The starting design is a 74-residue helical minibinder that lays its third helix across dihydrofolate reductase from Salinivirgaceae.

Target sequence: MKQKAEIAMIVAADQADGIGEDNNLPWHISADLKRFKALTTGHTIVMGRKTWESLPKKPLPNRKNVVLTRNSNFNAAGATVIHDPEELQNIAKNHDKIFIIGGAEIYRIFYPKARYLYLTRIKDRFECDTYLDFYNPKHWQTTYESNTLTDEKTNMEYQFINLKKKP

Starting binder: MSPRERVVDRLVRRLQRKMFPLIERDGERPTERLAERAKEAIREAGERLGLSARQTRKFQYRIENLFSMYVFIQ

Folding the sequences together gives this model.
């Protein structure tokens, strides 16, 4: 019997659960990008087409890149393209952690199955057009919570919060 | 998006397009200098068009995020 890989979401959200505007982040936090690399390196990452197309260099190295899209003609050199979320378990190896890295539709698809949530809380509110509107804090137990941190370049305040799905 | 913000949005997209091919060719340090020049151009455009500092910084973050993704999430 094959053991299932565990699904983790990794996401930064403002105080209103906003995650983007016009397919862009309205903030910049260099420590969040470093945390992203540290958590995801050596693992499988899953993203939508728009997130894949936004990468300045692709595939992201030292990670298995997976793109989930309904477009059957989509070609992503360096990535595995899938069209059904269920295909993911055939791709990820046993005991692997699978990181869902966006965008909003991909987060929504995998949220019910996610075991872990690596949240960066931005301590401000921005004009967003995209939200984690399915996120319910009652589903999650905090396992780690940093102090409030400040980005040196932008003076933006943020906090790293790791969560695990409640039984 | 307001008409004034749309003008700055088009500038930012053009700057990002110029940055993509230079990122791989020129390495990190020259690309950092290009990002700083792009952010200054955005600051100047925002000032000329009467955008708030907060609105202008939002556009500058798009440049910074592109550069940082190149450097940090590889």
């Amino acid at each position: 019997m094959k053991q299932k890989a565990e699904i983790a979401m990794i996401v930064a959200a403002d105080q209103a659960d906003g995650i983007g505007e016009d397919n862009n982040l309205p903030w910049h936090i260099s420590a969040d990008l470093k945390r992203f690399k540290a958590l995801t390196t050596g693992h499988t990452i899953v993203m939508g087409r728009k997130t894949w197309e936004s990468l300045p260099k692709k595939p992201l190295p030292n990670r298995k890149n997976v793109v989930l899209t309904r477009n059957s003609n989509f070609n992503a050199a360096g990535a595995t393209v899938i069209h059904d979320p269920e295909e993911l378990q055939n791709i990820a190896k046993n005991h692997d952690k699978i990181f869902i890295i966006g965008g909003a539709e991909i987060y929504r698809i995998f949220y019910p199955k996610a075991r872990y949530l690596y949240l960066t809380r931005i301590k401000d509110r921005f004009e967003c057009d995209t939200y984690l509107d399915f996120y319910n804090p009652k589903h999650w137990q905090t396992t780690y919570e940093s102090n409030t941190l400040t980005d040196e370049k932008t003076n933006m305040e943020y906090q790293f919060i790791n969560l695990k799905k409640k039984p | 998006m307001s008409p004034r913000e749309r003008v700055v949005d088009r500038l930012v997209r053009r700057l990002q397009r110029k940055m993509f091919p230079l990122i791989e060719r020129d390495g990190e340090r020259p690309t950092e200098r290009l990002a700083e020049r792009a952010k200054e151009a955005i600051r100047e455009a925002g000032e000329r068009l009467g955008l708030s500092a907060r609105q202008t910084r939002k556009f500058q973050y798009r440049i910074e995020n592109l550069f940082s993704m190149y450097v940090f999430i590889q």

The structures and binding effects here are model predictions, and experiments might show otherwise.

Along that helix, the binder's K58 pairs with the target's E21, Y61 lies against the target's P26 to H28, and N65 hydrogen-bonds to the target's W27 backbone and H28. Further on, I73 meets the target's L33, F36 and L60, while F20, L66 and M69 gather around the target's P56. This design is the first reference, and each trial modifies whichever design is best so far.

The first trial changes K to R at position 58, Y to L at position 61 and I to P at position 73, and is predicted to perform far worse than the reference. No reliable binding mode emerges. Proline may disrupt the helix end and leucine offers less surface than tyrosine, but the causes cannot be separated.

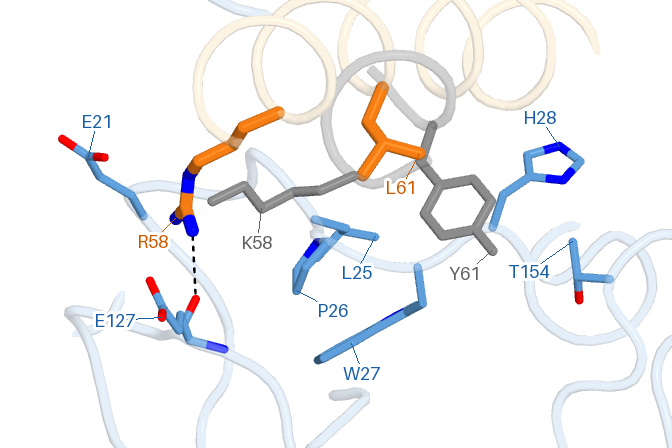
Y to L at position 61 and K to R at position 58 near the target's E21 and P26 to H28, with old side chains gray, new ones orange and target residues blue. Throughout, dashed lines are the polar contacts of just the one model drawn; the text goes by what most predictions agree on, which may be fewer bonds.

Next come F to R at position 20, L to F at position 66 and I to M at position 73, and predicted binding improves. Where F20 only rested on the target's P56, arginine also hydrogen-bonds to the backbone of L55 and P56. F66 keeps the P56 contact, and the flexible M73 adds the target's K37 to the hydrophobic patch isoleucine covered. Any of these could contribute, and all three enter the reference.

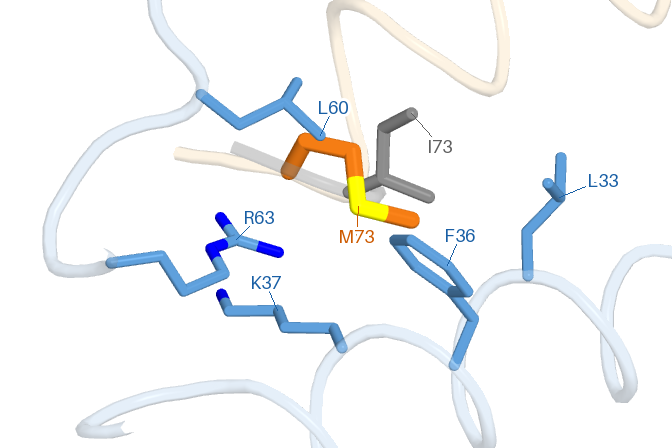
I to M at position 73 among the target's L33, F36, K37, L60 and R63.

Changing Y to R at position 61, M to E at position 69 and F to Y at position 72 greatly weakens modelled binding. R61 touches only the target's P26, giving up W27, H28 and T154. E69 puts a charge against the target's nonpolar L33 and P56, which is probably costly, and Y72 loses a backbone hydrogen bond to the target's K37.

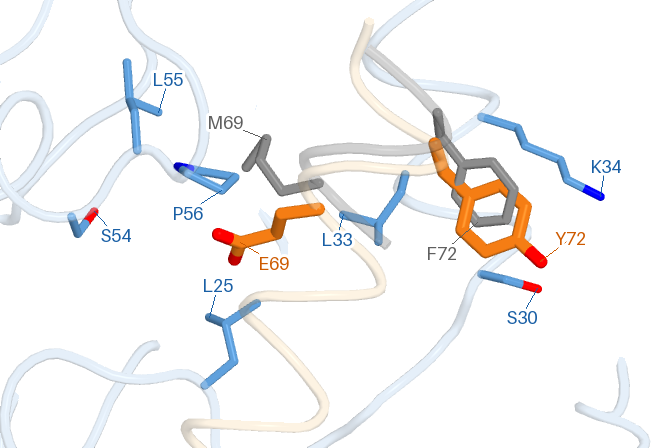
F to Y at position 72 and M to E at position 69 beside the target's S30, L33, K34 and P56.

With E to I at position 24 and Q to F at position 74, predicted affinity falls. The binder's E24 only grazed the target, and isoleucine makes no lasting contact. F74 lies against the target's K57, L60 and P61 but cannot make glutamine's hydrogen bond to K57, so the added packing may not repay the polar loss.

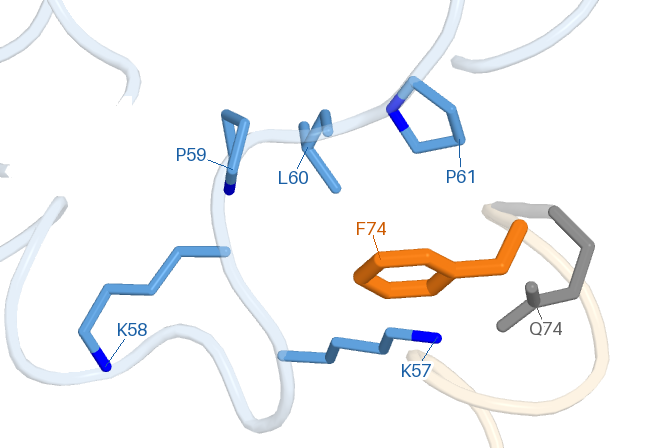
Q to F at position 74 beside the target's K57, L60 and P61.

Introducing F to A at position 66 and M to V at position 73 lowers the expected affinity. Alanine scarcely reaches the target's P56, and valine keeps the hydrophobic patch but loses the target's K37. Both shorten a side chain at the interface, which plausibly loosens the fit.

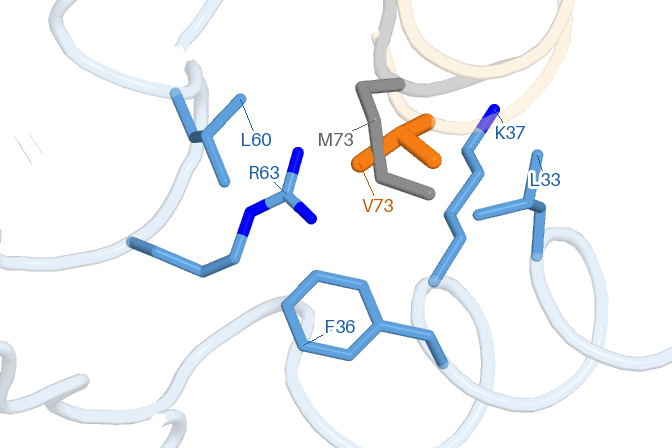
M to V at position 73 facing the target's L33, F36, K37 and L60.

The form with S to T at position 52 is computed to be about on a par with the reference. Neither side chain in this binder loop holds a contact with the target, and serine stays.

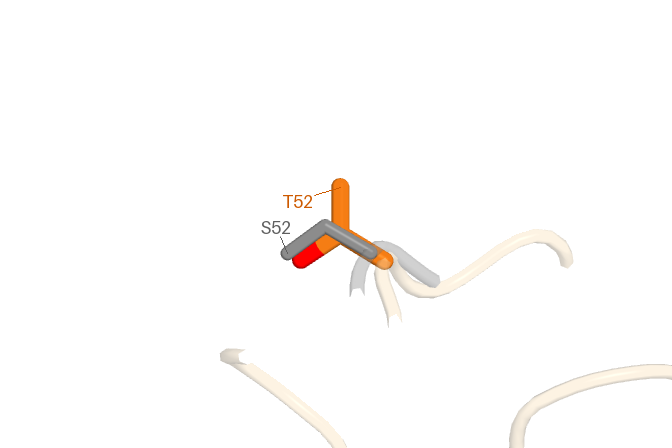
S to T at position 52, with no target residue close enough to draw.

For R to L at position 54 with F to Y at position 72, predicted binding deteriorates. Leucine gives up a glancing contact with the target's R125 and F126. Tyrosine still covers the target's S30 and L33, but loses K34 and the backbone bond to K37. Both designs containing Y72 have now fared poorly, though neither isolates it.

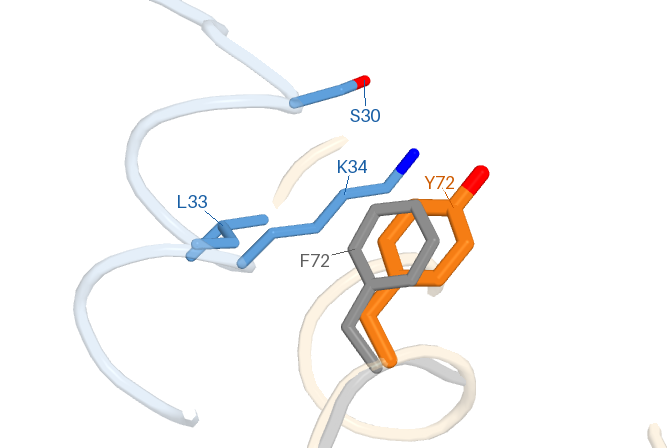
F to Y at position 72 next to the target's S30, L33 and K34.

Changing P to R at position 21 improves modelled binding and is carried forward. Neither residue has a stable target contact, so the effect is presumably indirect, perhaps from relieving a proline's strain on the first helix. Nearby, the binder's I23 now packs against the target's K57, and R20 shifts a backbone hydrogen bond from the target's P56 to S54.

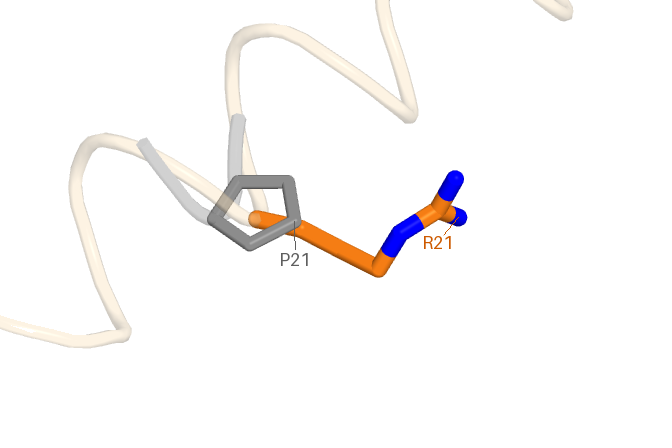
P to R at position 21, with no target residue within drawing range.

When R becomes N at position 62, predicted affinity roughly holds. Asparagine preserves the packing and hydrogen bond with the target's N24 and adds a bond to the L25 backbone. That brings no clear benefit, so the reference keeps arginine.

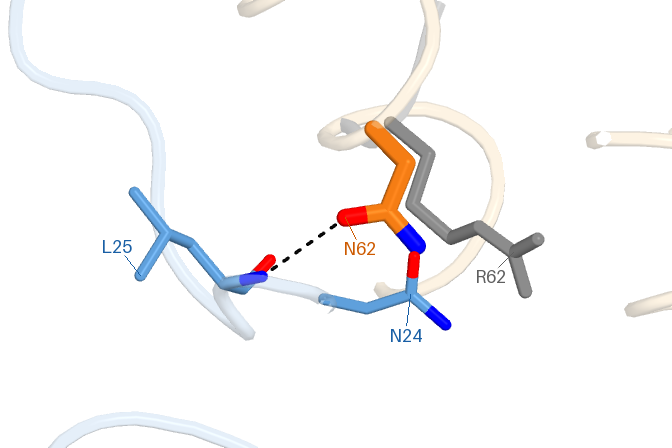
R to N at position 62 beside the target's N24 and L25.

Introducing E to Y at position 64 decreases the computed affinity. The ring keeps glutamate's contact with the target's H28 and reaches K153, but the binder's F72 and M73 lose their contacts with the target's K37. Tyrosine may be too bulky here, though the contacts alone do not settle it.

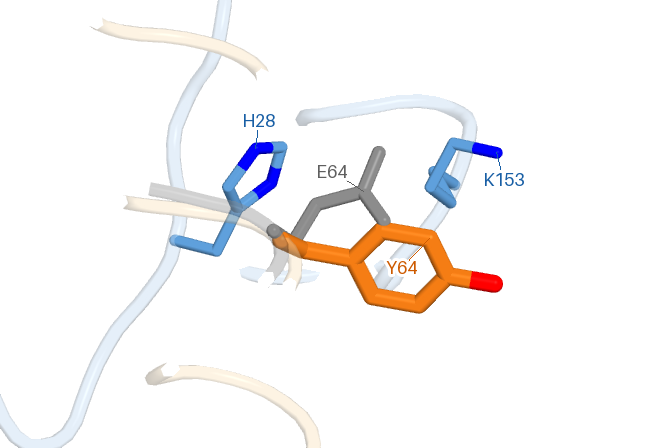
E to Y at position 64 near the target's H28 and K153.

The design with R to A at position 33 and E to L at position 64 is predicted to outperform the reference, and replaces it. Leucine packs against the target's H28, offering the ring a compact nonpolar partner. The binder's position 33 has no persistent contact either way, but its neighbor E32 gains a salt bridge to the target's K153. Either substitution could be responsible. The same K37 contacts disappear here too, so their loss is a poor explanation for the tyrosine result.

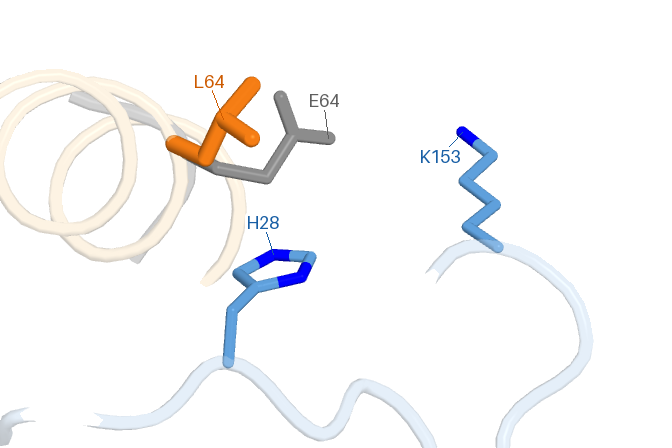
E to L at position 64 near the target's H28 and K153.

With N to G at position 65, predicted binding deteriorates sharply. Asparagine hydrogen-bonded to the target's W27 backbone and packed against H28, whereas glycine loses the bond and only brushes the histidine. This lone substitution suggests that N65 is an anchor, although glycine may also destabilize the helix.

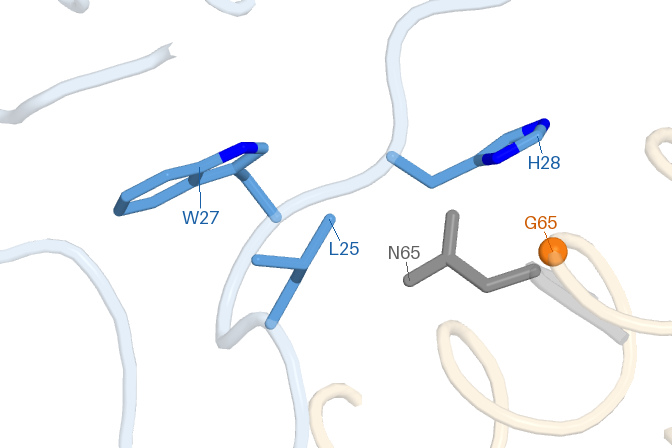
N to G at position 65 opposite the target's L25, W27 and H28.

Changing S to G at position 68 and F to H at position 72 improves modelled binding, and both are kept. Serine lightly touched the target's H28, S30 and L33, and glycine just skims L33. Histidine covers the target's S30, L33 and K34 as phenylalanine did. A smaller, more polar ring may suit this partly polar surface, but the contacts do not explain the gain.

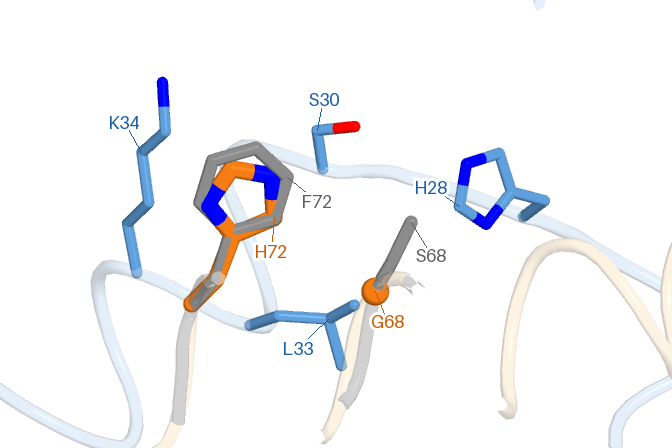
F to H at position 72 and S to G at position 68 along the target's H28, S30, L33 and K34.

When F becomes Y at position 66 and Q becomes R at position 74, expected affinity drops. Tyrosine still meets the target's P56, but the binder's R20 loses its hold on that loop, possibly displaced by the added hydroxyl. R74 loses a backbone bond to the target's K37 and brings positive charge near its K57 and R63.

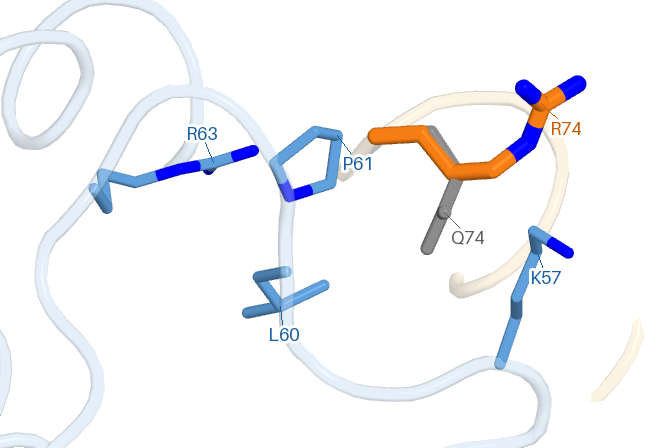
Q to R at position 74 beside the target's K57, P61 and R63.

Introducing M to W at position 1, R to K at position 20 and Y to H at position 61 greatly decreases predicted affinity. W1 gains contacts with the target's E21 and D22, and H61 bonds to the target's P26 backbone but no longer reaches T154. Lysine loses arginine's packing and backbone bonds at the target's L55 and P56 while staying near the target's like-charged K58. Charge alone seems unable to replace arginine's forked hydrogen-bonding group, though the blame may be shared.

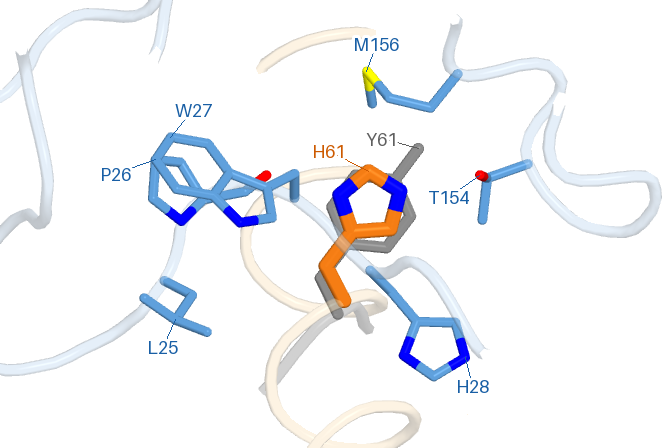
Y to H at position 61 near the target's P26, W27, H28 and T154.

The form with I to V at position 23, L to I at position 64 and F to H at position 66 is computed to perform far worse than the reference. Valine drops isoleucine's contacts with the target's P56 and K57. I64 and H66 keep their target partners, H28 and P56, but the binder's R20 again lets go. A weakened grip around the target's P56 is a plausible cause.

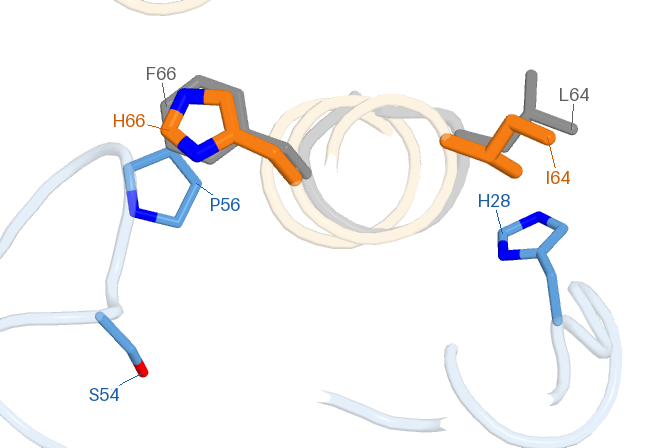
F to H at position 66 and L to I at position 64 near the target's H28, S54 and P56.

For G to D at position 68 with M to I at position 73, predicted binding declines. Aspartate gains a hydrogen bond to the target's S30, but places a charge where glycine skimmed the nonpolar L33. Isoleucine packs against the target's R63 in place of L60, and the binder's R20 and I23 each lose a contact with the P56 loop.

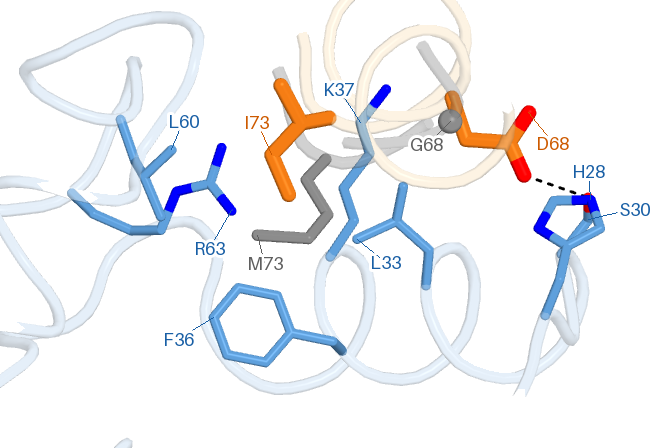
M to I at position 73 and G to D at position 68 near the target's S30, L33, F36, L60 and R63.

The best design is therefore the one from the thirteenth trial, predicted to bind far better than the start and with a confidently modelled interface. It carries the substitutions R20, R21, A33, L64, F66, G68, H72 and M73.

Final binder: MSPRERVVDRLVRRLQRKMRRLIERDGERPTEALAERAKEAIREAGERLGLSARQTRKFQYRILNFFGMYVHMQ

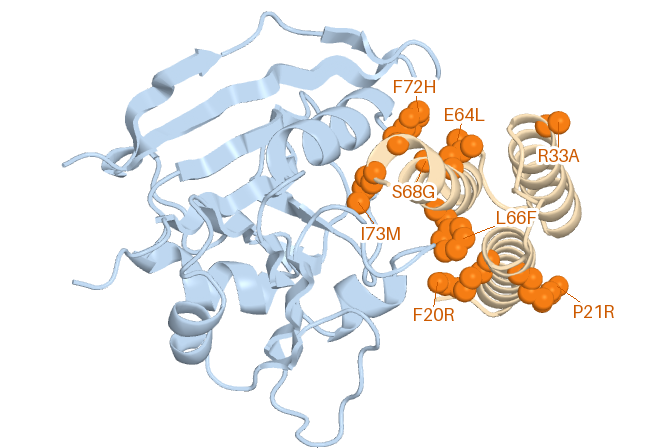
The final complex, with the target pale blue, the binder pale orange and side chains that differ from the start as orange spheres.

The predictions favor a binder that holds three parts of this target. At the target's W27 and H28, they favor the binder's N65 as a hydrogen-bonding anchor, flanked by a broad aromatic Y61 and a compact nonpolar L64. Around the target's P56, they favor arginine at binder position 20 to reach the backbone, with hydrophobic I23, F66 and M69 alongside. At the target's L33, F36 and L60, they favor the long, flexible M73, with H72 and Q74 on the polar rim and a minimal side chain at 68. The binder's K58 and E32 add peripheral salt bridges to the target's E21 and K153, and arginine is preferred to proline at binder position 21.

The clearest things to avoid are stripping the side chain from binder position 65 and putting tyrosine at 64. Less certainly, since these changes come in combination, the predictions disfavor proline at 73, acidic residues at 68 or 69, replacing Y61, and shortening or adding polarity to the hydrophobic side chains around the target's P56.